The target is a DUF1018 domain-containing protein from Betaproteobacteria.

Target sequence: MATREQYYALIHLGAARLGHKEDADYRAWLESLTGKRSCKECSEAELASLVTTLRACNALENPRLKGVKGGIGQGDRPTEPQWRLANELCRQLDMTGCDDARFAAFAKRNAKVDHPRFLTKESMRLLIAALIAWKNNLKAKKTQSTSDSEGKSS

Starting minibinder sequence: QNLPAYEEGELRKVLVRVDGVWYNGYLLSAPYRDKKGRIRYHVLVFYDDEKPPEIVSVPEENVREAPQ

In silico complex, binder last:
């Protein structure tokens, strides 16, 4: 489902950049390409085709992504396993998941994206590595805190 | 100065220099080249205070192997 939600965001963004901001215009545009009036009615193949079309029209080349890894429309999207792992790691760090505002802040600060939906496979990999490292560091601190274990003679 | 070759999926403990101070950190990825071709590393830095850890990009001279 994370993959479908990413497609929805890209399609809405791309359509708006082509001038289809009003709901009626958006639905007419979508219907002209797919025969359907909602992205929720589209198959994953149809969603992927829409994104490809928008990229071919340069509607998804984001001019604000200079120097930002994980920008919209240029990199591979994060994989579903990446999203699942990131969600699990966030929960282990006392967040609600990748929908937590703290994760969004972490991604914005560290991956330079305005929203987690704009992460790419590469930038998500970096954030996952960081979440794992953070978890490992907390575990190591717990071990140190409980290692008042013993004086050892000779 | 030269770190051992990075292995995919490895989270190697390192020392990282930020603003003149060396902190504990984890190497997050293989080295990469910035837009000007200089070698840099992504490191998750653990500050000594209550500041949350953050990812920094540092030049290779600001990363060293952590002591065992």
């Amino acid at each position: 489902m994370a993959t479908r939600e990413q497609y929805y965001a890209l399609i809405h963004l791309g359509a708006a950049r082509l001038g289809h901001k009003e709901d009626a215009d958006y639905r007419a545009w979508l219907e002209s390409l797919t025969g359907k009036r909602s992205c929720k009615e589209c198959s994953e193949a149809e969603l992927a085709s829409l994104v490809t079309t928008l990229r071919a029209c340069n509607a998804l080349e984001n001019p604000r992504l200079k120097g930002v890894k994980g920008g919209i429309g240029q990199g591979d999207r994060p994989t579903e396993p990446q999203w699942r792992l990131a969600n699990e790691l966030c929960r282990q760090l006392d967040m609600t998941g990748c929908d937590d505002a703290r994760f969004a802040a972490f991604a914005k600060r560290n991956a330079k994206v305005d929203h987690p939906r704009f992460l790419t496979k590469e930038s998500m990999r970096l954030l996952i590595a960081a979440l794992i490292a953070w978890k490992n560091n907390l575990k190591a601190k717990k071990t140190q805190s409980t290692s008042d274990s013993e004086g050892k003679s000779s | 100065q030269n770190l051992p070759a990075y292995e995919e999926g490895e989270l190697r403990k390192v020392l990282v220099r930020v603003d003149g101070v060396w902190y504990n950190g984890y190497l997050l990825s293989a080295p990469y080249r910035d837009k000007k071709g200089r070698i840099r590393y992504h490191v998750l830095v653990f500050y000594d205070d209550e500041k949350p850890p953050e990812i920094v990009s540092v030049p290779e001279e600001n990363v060293r192997e952590a002591p065992q």

All structures and binding outcomes here are computed predictions, not measurements.

The first variant carries V56A and E65P, and predicted affinity increases greatly over the starting design. Val56, in the binder's fifth strand, has no consistent target contact, whereas the smaller alanine rests against target Pro63. Binder position 65, in the sixth strand, stays out of the interface. The binder also shifts, so that its Tyr26 hydrogen-bonds to target Asn136 and lies against Asn137, while its Pro52 meets target Trp134. A shorter side chain at 56 may permit a closer fit, but the two substitutions cannot be judged separately. Both are carried forward.

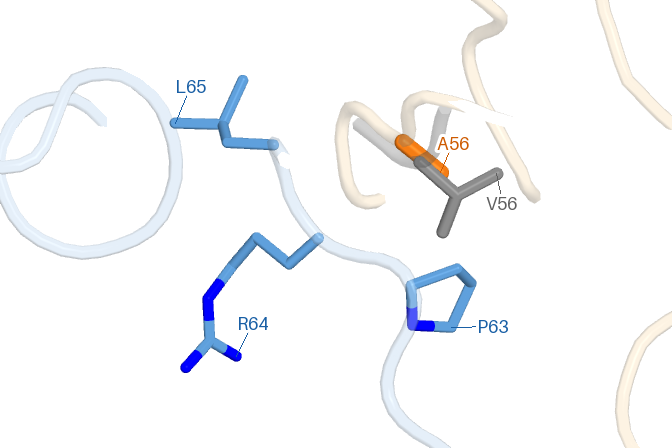
V56A near target Pro63, Arg64 and Leu65, with the old binder laid onto the new pose, the old side chain gray, the new one orange and target residues blue. The close-ups each come from a single predicted structure, whose polar contacts are dashed; the text follows the consensus of the predictions, so the two can differ.

Y32N with K51R is strongly disfavored by the calculation relative to the best design so far. Neither Tyr32, in the binder's third strand, nor Lys51, in a loop, has a steady target partner beforehand. The variant cannot be placed reliably on the target, so contacts do not explain the loss. Neither substitution is kept.

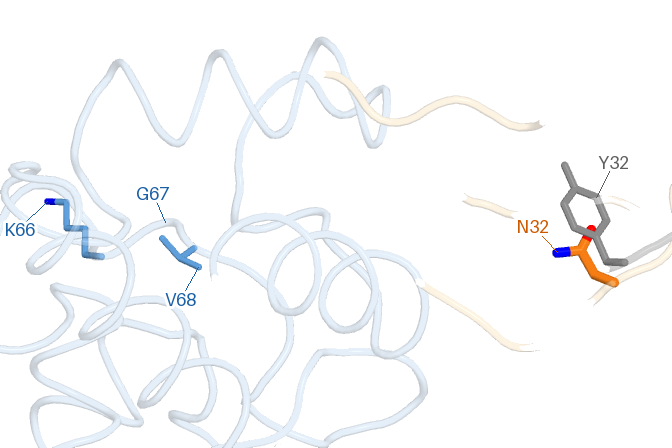
Y32N, shown with target Lys66, Gly67 and Val68.

Combining E8Y and I55Q is predicted to impair binding severely, and the bound arrangement becomes uncertain. Binder Glu8, in a loop, only grazes target Arg125. Ile55, in the fifth strand, nestles among target Leu65, Asn110, Leu126 and Ala130, and its backbone hydrogen-bonds to Asn110. A polar glutamine probably suits this largely nonpolar site poorly, although the new tyrosine may also contribute.

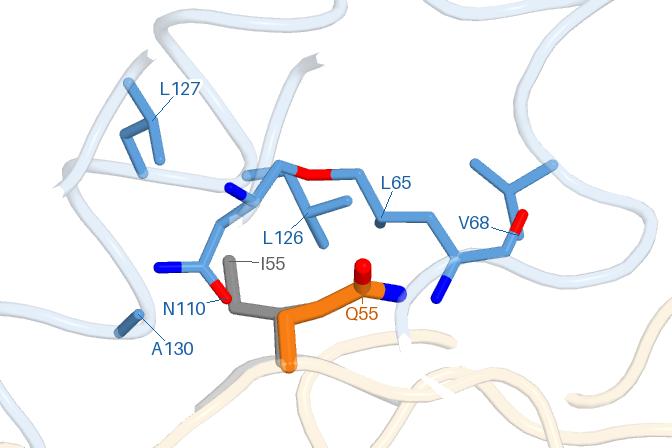
I55Q among target Leu65, Asn110, Leu126 and Ala130, with the variant laid onto the earlier pose.

With W22Y and F46E, predicted affinity decreases sharply. Trp22, in the binder's second strand, makes no lasting target contact, but Phe46, in the fourth, lies against target Trp134 and Asn137. Glutamate would replace an aromatic surface with a charge that is costly to remove from water. That is only a plausible reason, since the variant has no dependable pose and losing Trp22 could affect the fold.

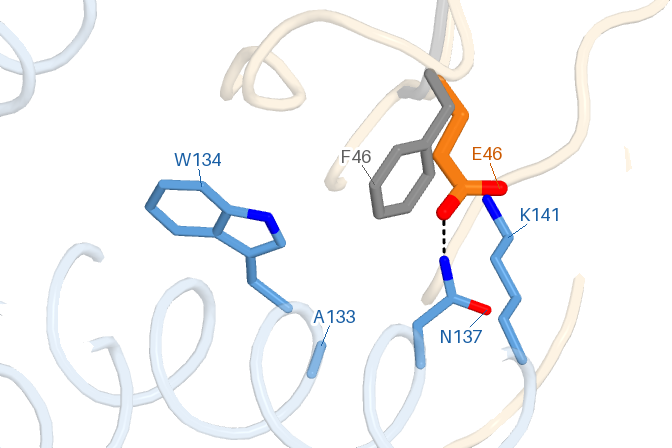
F46E beside target Ala133, Trp134, Asn137 and Lys141.

The calculation heavily disfavors V43A with A56V. Restoring valine at binder position 56 removes the contact with target Pro63, while position 43, in the fourth strand, remains outside the interface. The binder shifts and loses the hydrogen bond from its Tyr26 to target Asn136, the salt bridge from its Asp49 to Lys141, and the packing of its Pro52 against Trp134. This fits a preference for alanine at 56, though V43A could also weaken the binder's internal packing.

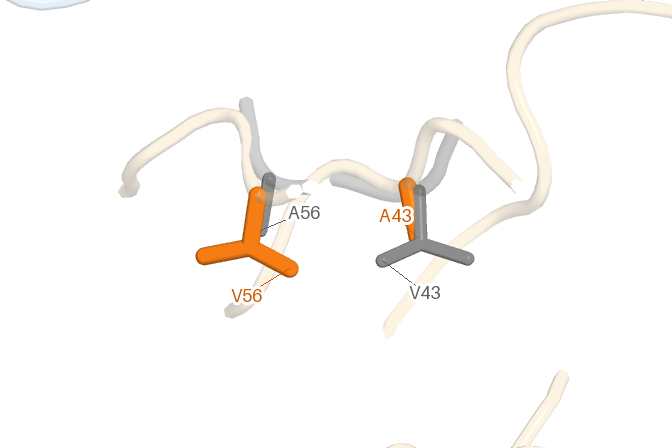
A56V and V43A, with the old binder superimposed on the new pose.

Y26L and I55K together bring a large decrease in predicted affinity, with no trustworthy placement of the binder. In the best design so far, Tyr26 of the second strand touches target Ala133 and Asn137 and hydrogen-bonds to Asn136. Leucine lacks both its ring and its hydroxyl. Lysine at binder position 55 would bring a charge toward target Leu65, Leu126 and Ala130, likely a mismatch, as with glutamine.

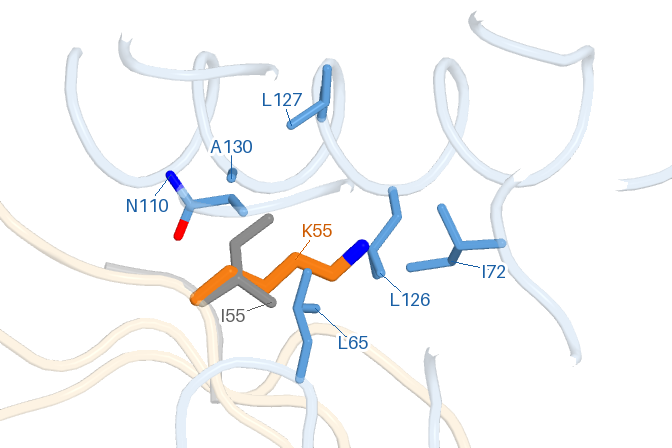
I55K near target Leu65, Asn110, Leu126 and Ala130, with the variant superimposed on the earlier pose.

The next variant, L11R with Y23D, is predicted to impair binding greatly. The binder's loop residue Leu11 covers target Ile132, Ala133 and Asn136, and its second-strand Tyr23 hydrogen-bonds to target Arg55. Neither replacement holds a target contact, and the binder adopts a different pose. Aspartate might seem a natural partner for Arg55, but it is much shorter than tyrosine, and a salt bridge needs suitable geometry as well as opposite charges.

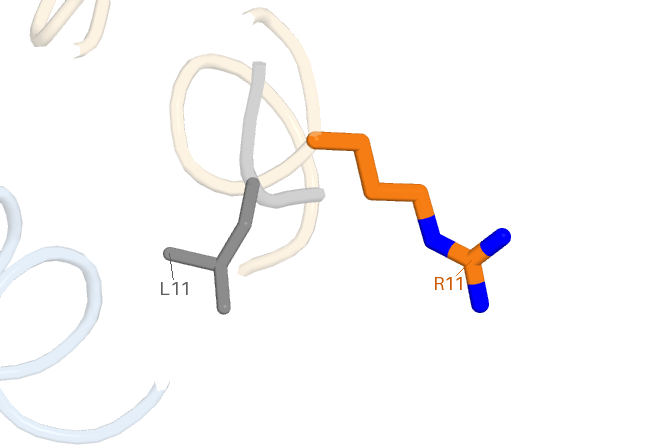
L11R, with the old binder laid onto the new pose.

F46Y paired with D48E is strongly disfavored by the calculation. Binder Phe46 sits against target Trp134 and Asn137, while the loop residue Asp48 merely brushes target Ala48. The substitutions add only a hydroxyl and a methylene group, yet no reliable complex emerges. The site around Phe46 may have little tolerance for a polar ring tip, though an effect of D48E cannot be excluded.

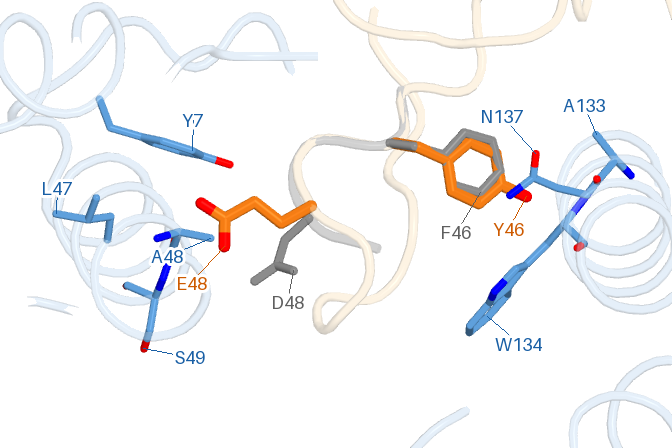
F46Y and D48E with target Ala48, Trp134 and Asn137, the variant laid onto the earlier pose.

Predicted affinity decreases steeply with V21N and H42M. Val21, in the binder's second strand, touches target Gln6 and Leu10, and asparagine gives up that packing. Methionine at 42, in the fourth strand, meets target Leu126 as histidine does. The pose shifts, and binder Tyr26 loses its hydrogen bond to target Asn136. The contacts point toward the loss of nonpolar surface at 21, without isolating it.

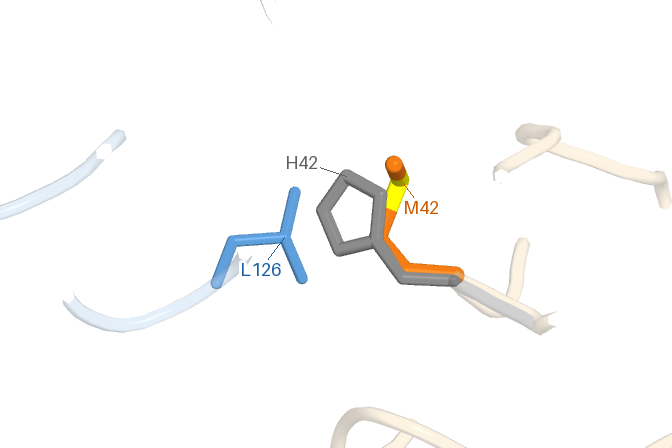
H42M beside target Leu126, with the old binder superimposed on the new pose.

L11P with K51E is predicted to improve binding greatly. Both positions lie in binder loops. Proline keeps the packing against target Ile132 and Ala133 but no longer reaches Asn136, and Glu51 makes a hydrogen bond to target Thr52 that lysine does not. Binder Tyr26 now rests against Asn136 without hydrogen-bonding to it, so that bond appears dispensable. Proline may stiffen its loop while glutamate adds a polar anchor, but their shares are unknown. This variant becomes the best design so far.

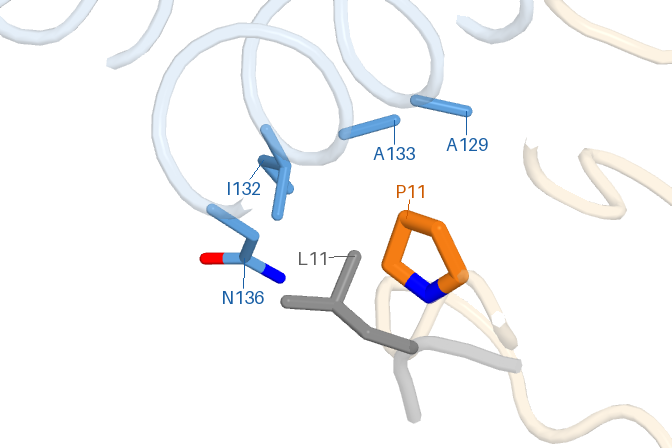
L11P beside target Ala129, Ile132, Ala133 and Asn136.

Against this new reference, Y47Q with P52M decreases predicted affinity. In the binder loop holding both positions, Tyr47 leans on target Arg55, a contact glutamine loses. Met52 keeps proline's contact with target Trp134, extends to Ala105, Phe106 and Arg109, and hydrogen-bonds to Arg109 through its backbone. Elsewhere, binder Val18 loses its packing against target Glu61, Asp19 its backbone hydrogen bond to that residue, and Val21 its contact with target Ala2. The local gains seem not to repay these losses.

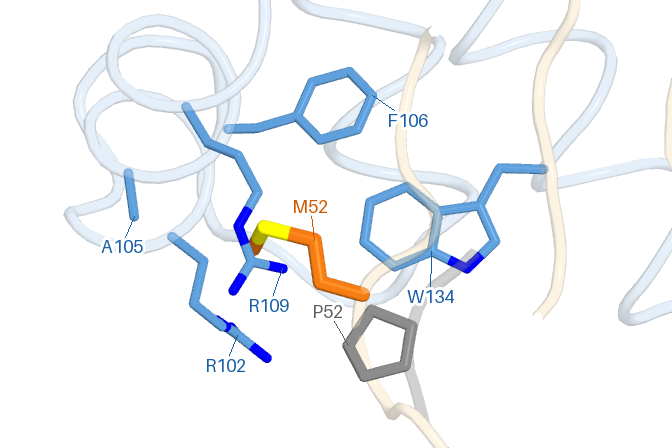
P52M among target Ala105, Phe106, Arg109 and Trp134.

A variant bearing F46T and Y47V is heavily disfavored by the calculation. Binder Val47 still touches target Arg55 and adds Pro63, but Thr46 reaches neither Trp134 nor Asn137. Binder Asp19 and Val45 find new packing, while the hydrogen bonds from the Asp19 backbone to target Glu61 and from binder Glu51 to target Thr52 disappear. Threonine is probably too small to stand in for the phenyl ring.

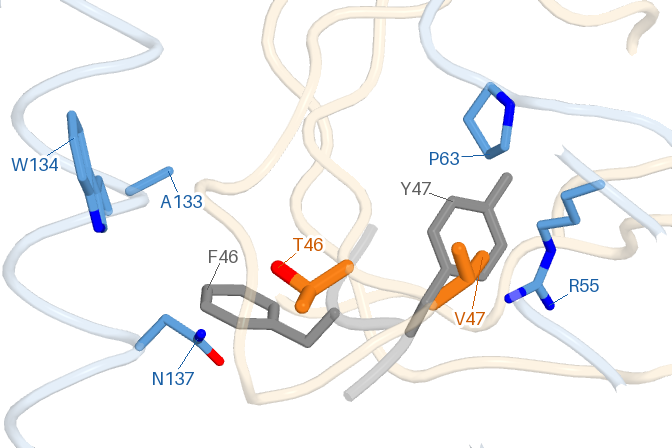
Y47V and F46T with target Arg55, Pro63, Trp134 and Asn137.

Y47S together with P52I is predicted to impair binding. Serine, like glutamine, loses target Arg55. Binder Ile52 trades target Trp134 for Phe106 and forms a backbone hydrogen bond to Arg109. As the binder shifts, its Glu50 gains a salt bridge with Arg109, but its Asp19 loses one with target Arg17 and its Val18 leaves target Glu61 and Pro63. Again, new contacts around position 52 come with losses elsewhere.

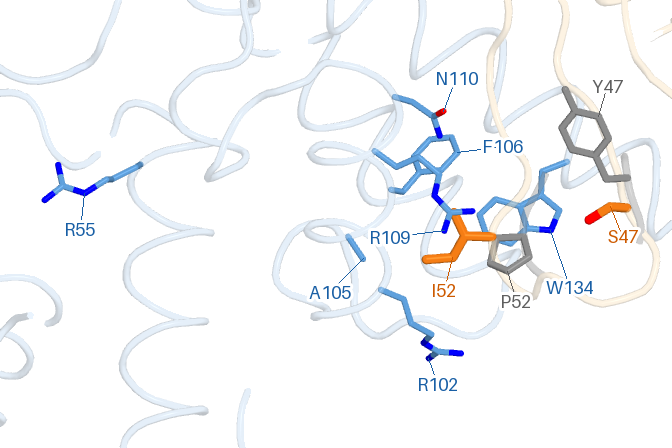
P52I and Y47S with target Arg55, Phe106, Arg109 and Trp134.

With F46L and A56L, predicted affinity decreases by a wide margin. Binder Leu46 retains target Asn137 but loses Trp134, suggesting that nonpolar character alone is not enough there. Leu56, like valine, fails to keep alanine's contact with target Pro63. The pose shifts, costing binder Val18 its packing against target Glu61 and Pro63, and binder Asp19 its salt bridge with Arg17. Either substitution could be responsible.

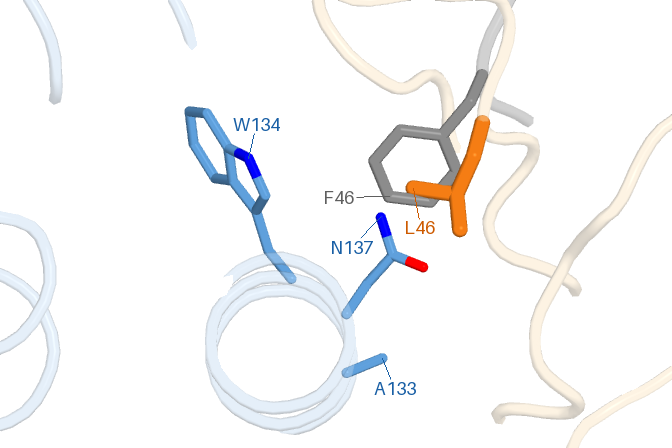
F46L beside target Ala133, Trp134 and Asn137.

The calculation disfavors R33K with S57Y. Binder position 33, in the third strand, has no stable target contact with either side chain. At 57, in the fifth strand, the backbone-to-backbone hydrogen bond with target Pro63 survives, and tyrosine adds packing against target Leu65. Binder Glu51 also gains packing against target Thr52. These added contacts leave the decline unexplained.

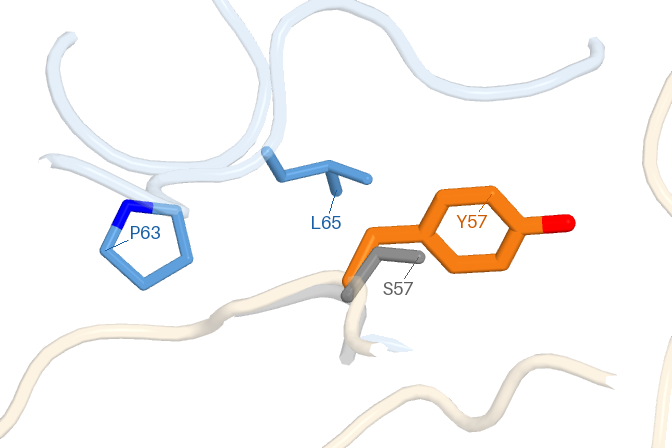
S57Y beside target Pro63 and Leu65.

F46H with A56L is predicted to impair binding severely. Binder His46 touches target Asn137 but not Trp134, and Leu56 again loses target Pro63. The binder shifts, with the same losses at its Val18 and Asp19 as in the F46L variant. The smaller, more polar ring may be a poor substitute for phenylalanine, but both variants contain A56L, which could equally account for their similarity.

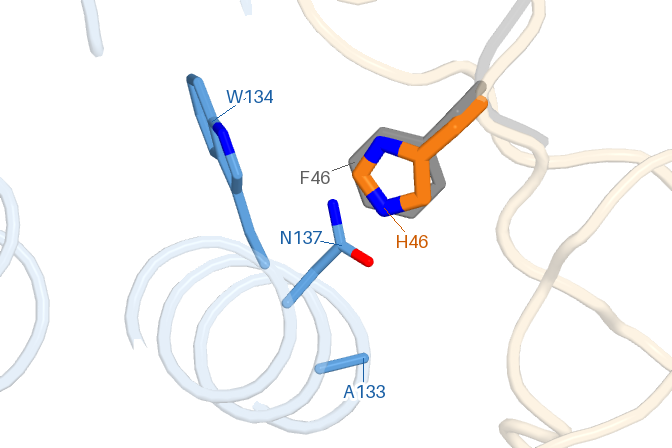
F46H beside target Ala133, Trp134 and Asn137.

Y26T combined with H42F decreases predicted affinity greatly. Binder Thr26 keeps target Ala133 but falls short of Asn136 and Asn137, whereas Phe42 touches target Leu65 and Leu126 just as histidine does. The hydrogen bond from binder Glu51 to target Thr52 is also lost. Removing the broad tyrosine ring is the more visible explanation, though H42F may contribute.

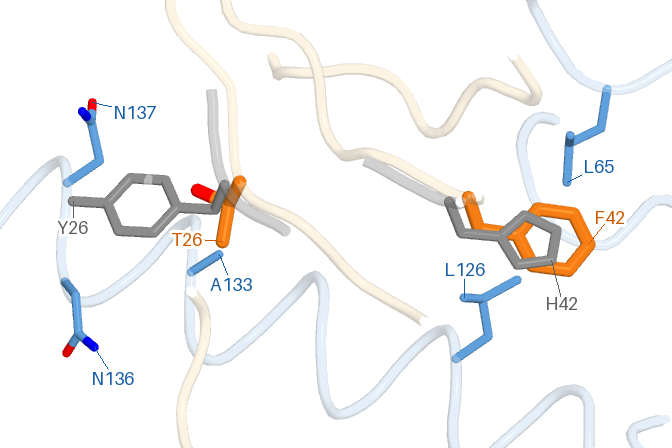
H42F and Y26T with target Leu65, Leu126, Ala133, Asn136 and Asn137.

The best design overall carries V56A, E65P, L11P and K51E. Its predicted affinity is far above that of the starting design, and its interface is modelled with confidence.

Final minibinder sequence: QNLPAYEEGEPRKVLVRVDGVWYNGYLLSAPYRDKKGRIRYHVLVFYDDEEPPEIASVPEENVRPAPQ

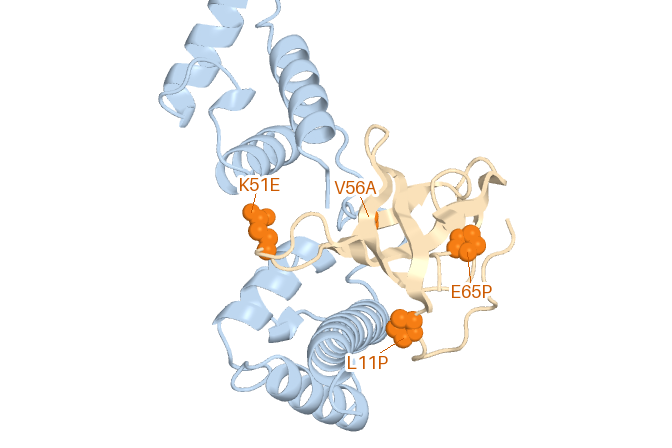
The whole final complex, with the target pale blue, the binder pale orange and side chains that differ from the start as orange spheres.

The predictions favor a binder that lays a largely nonpolar surface along the target's helical stretch from Leu126 to Asn137. Binder Pro11, Tyr26, Leu28, His42, Leu44, Phe46 and Ile55 supply it, with Pro52 and Pro53 also meeting target Trp134. Because substitutions come in pairs, individual preferences are inferences: phenylalanine at 46, a branched nonpolar side chain at 55, a broad aromatic ring at 26 and a compact nonpolar residue at 11. Beside target Pro63, the calculation favors a small residue at binder position 56, next to the backbone hydrogen bond made by Ser57.

Around this center, the favored design places Val21 against target Leu10, both Tyr23 and Tyr47 at target Arg55, and Glu51 within hydrogen-bonding reach of target Thr52. Its acidic Glu8, Asp19 and Glu54 form salt bridges with target Arg125, Arg17 and Arg64, respectively.

The predictions argue against polar or charged residues at binder positions 21 and 55, arginine at 11, bulk at 56, smaller replacements for the interface tyrosines, and every tested replacement of Phe46. Variants with larger side chains at 52 or 57 gain contacts yet lose predicted affinity, so the calculation appears to favor preserving the fit of the whole interface over enlarging one patch.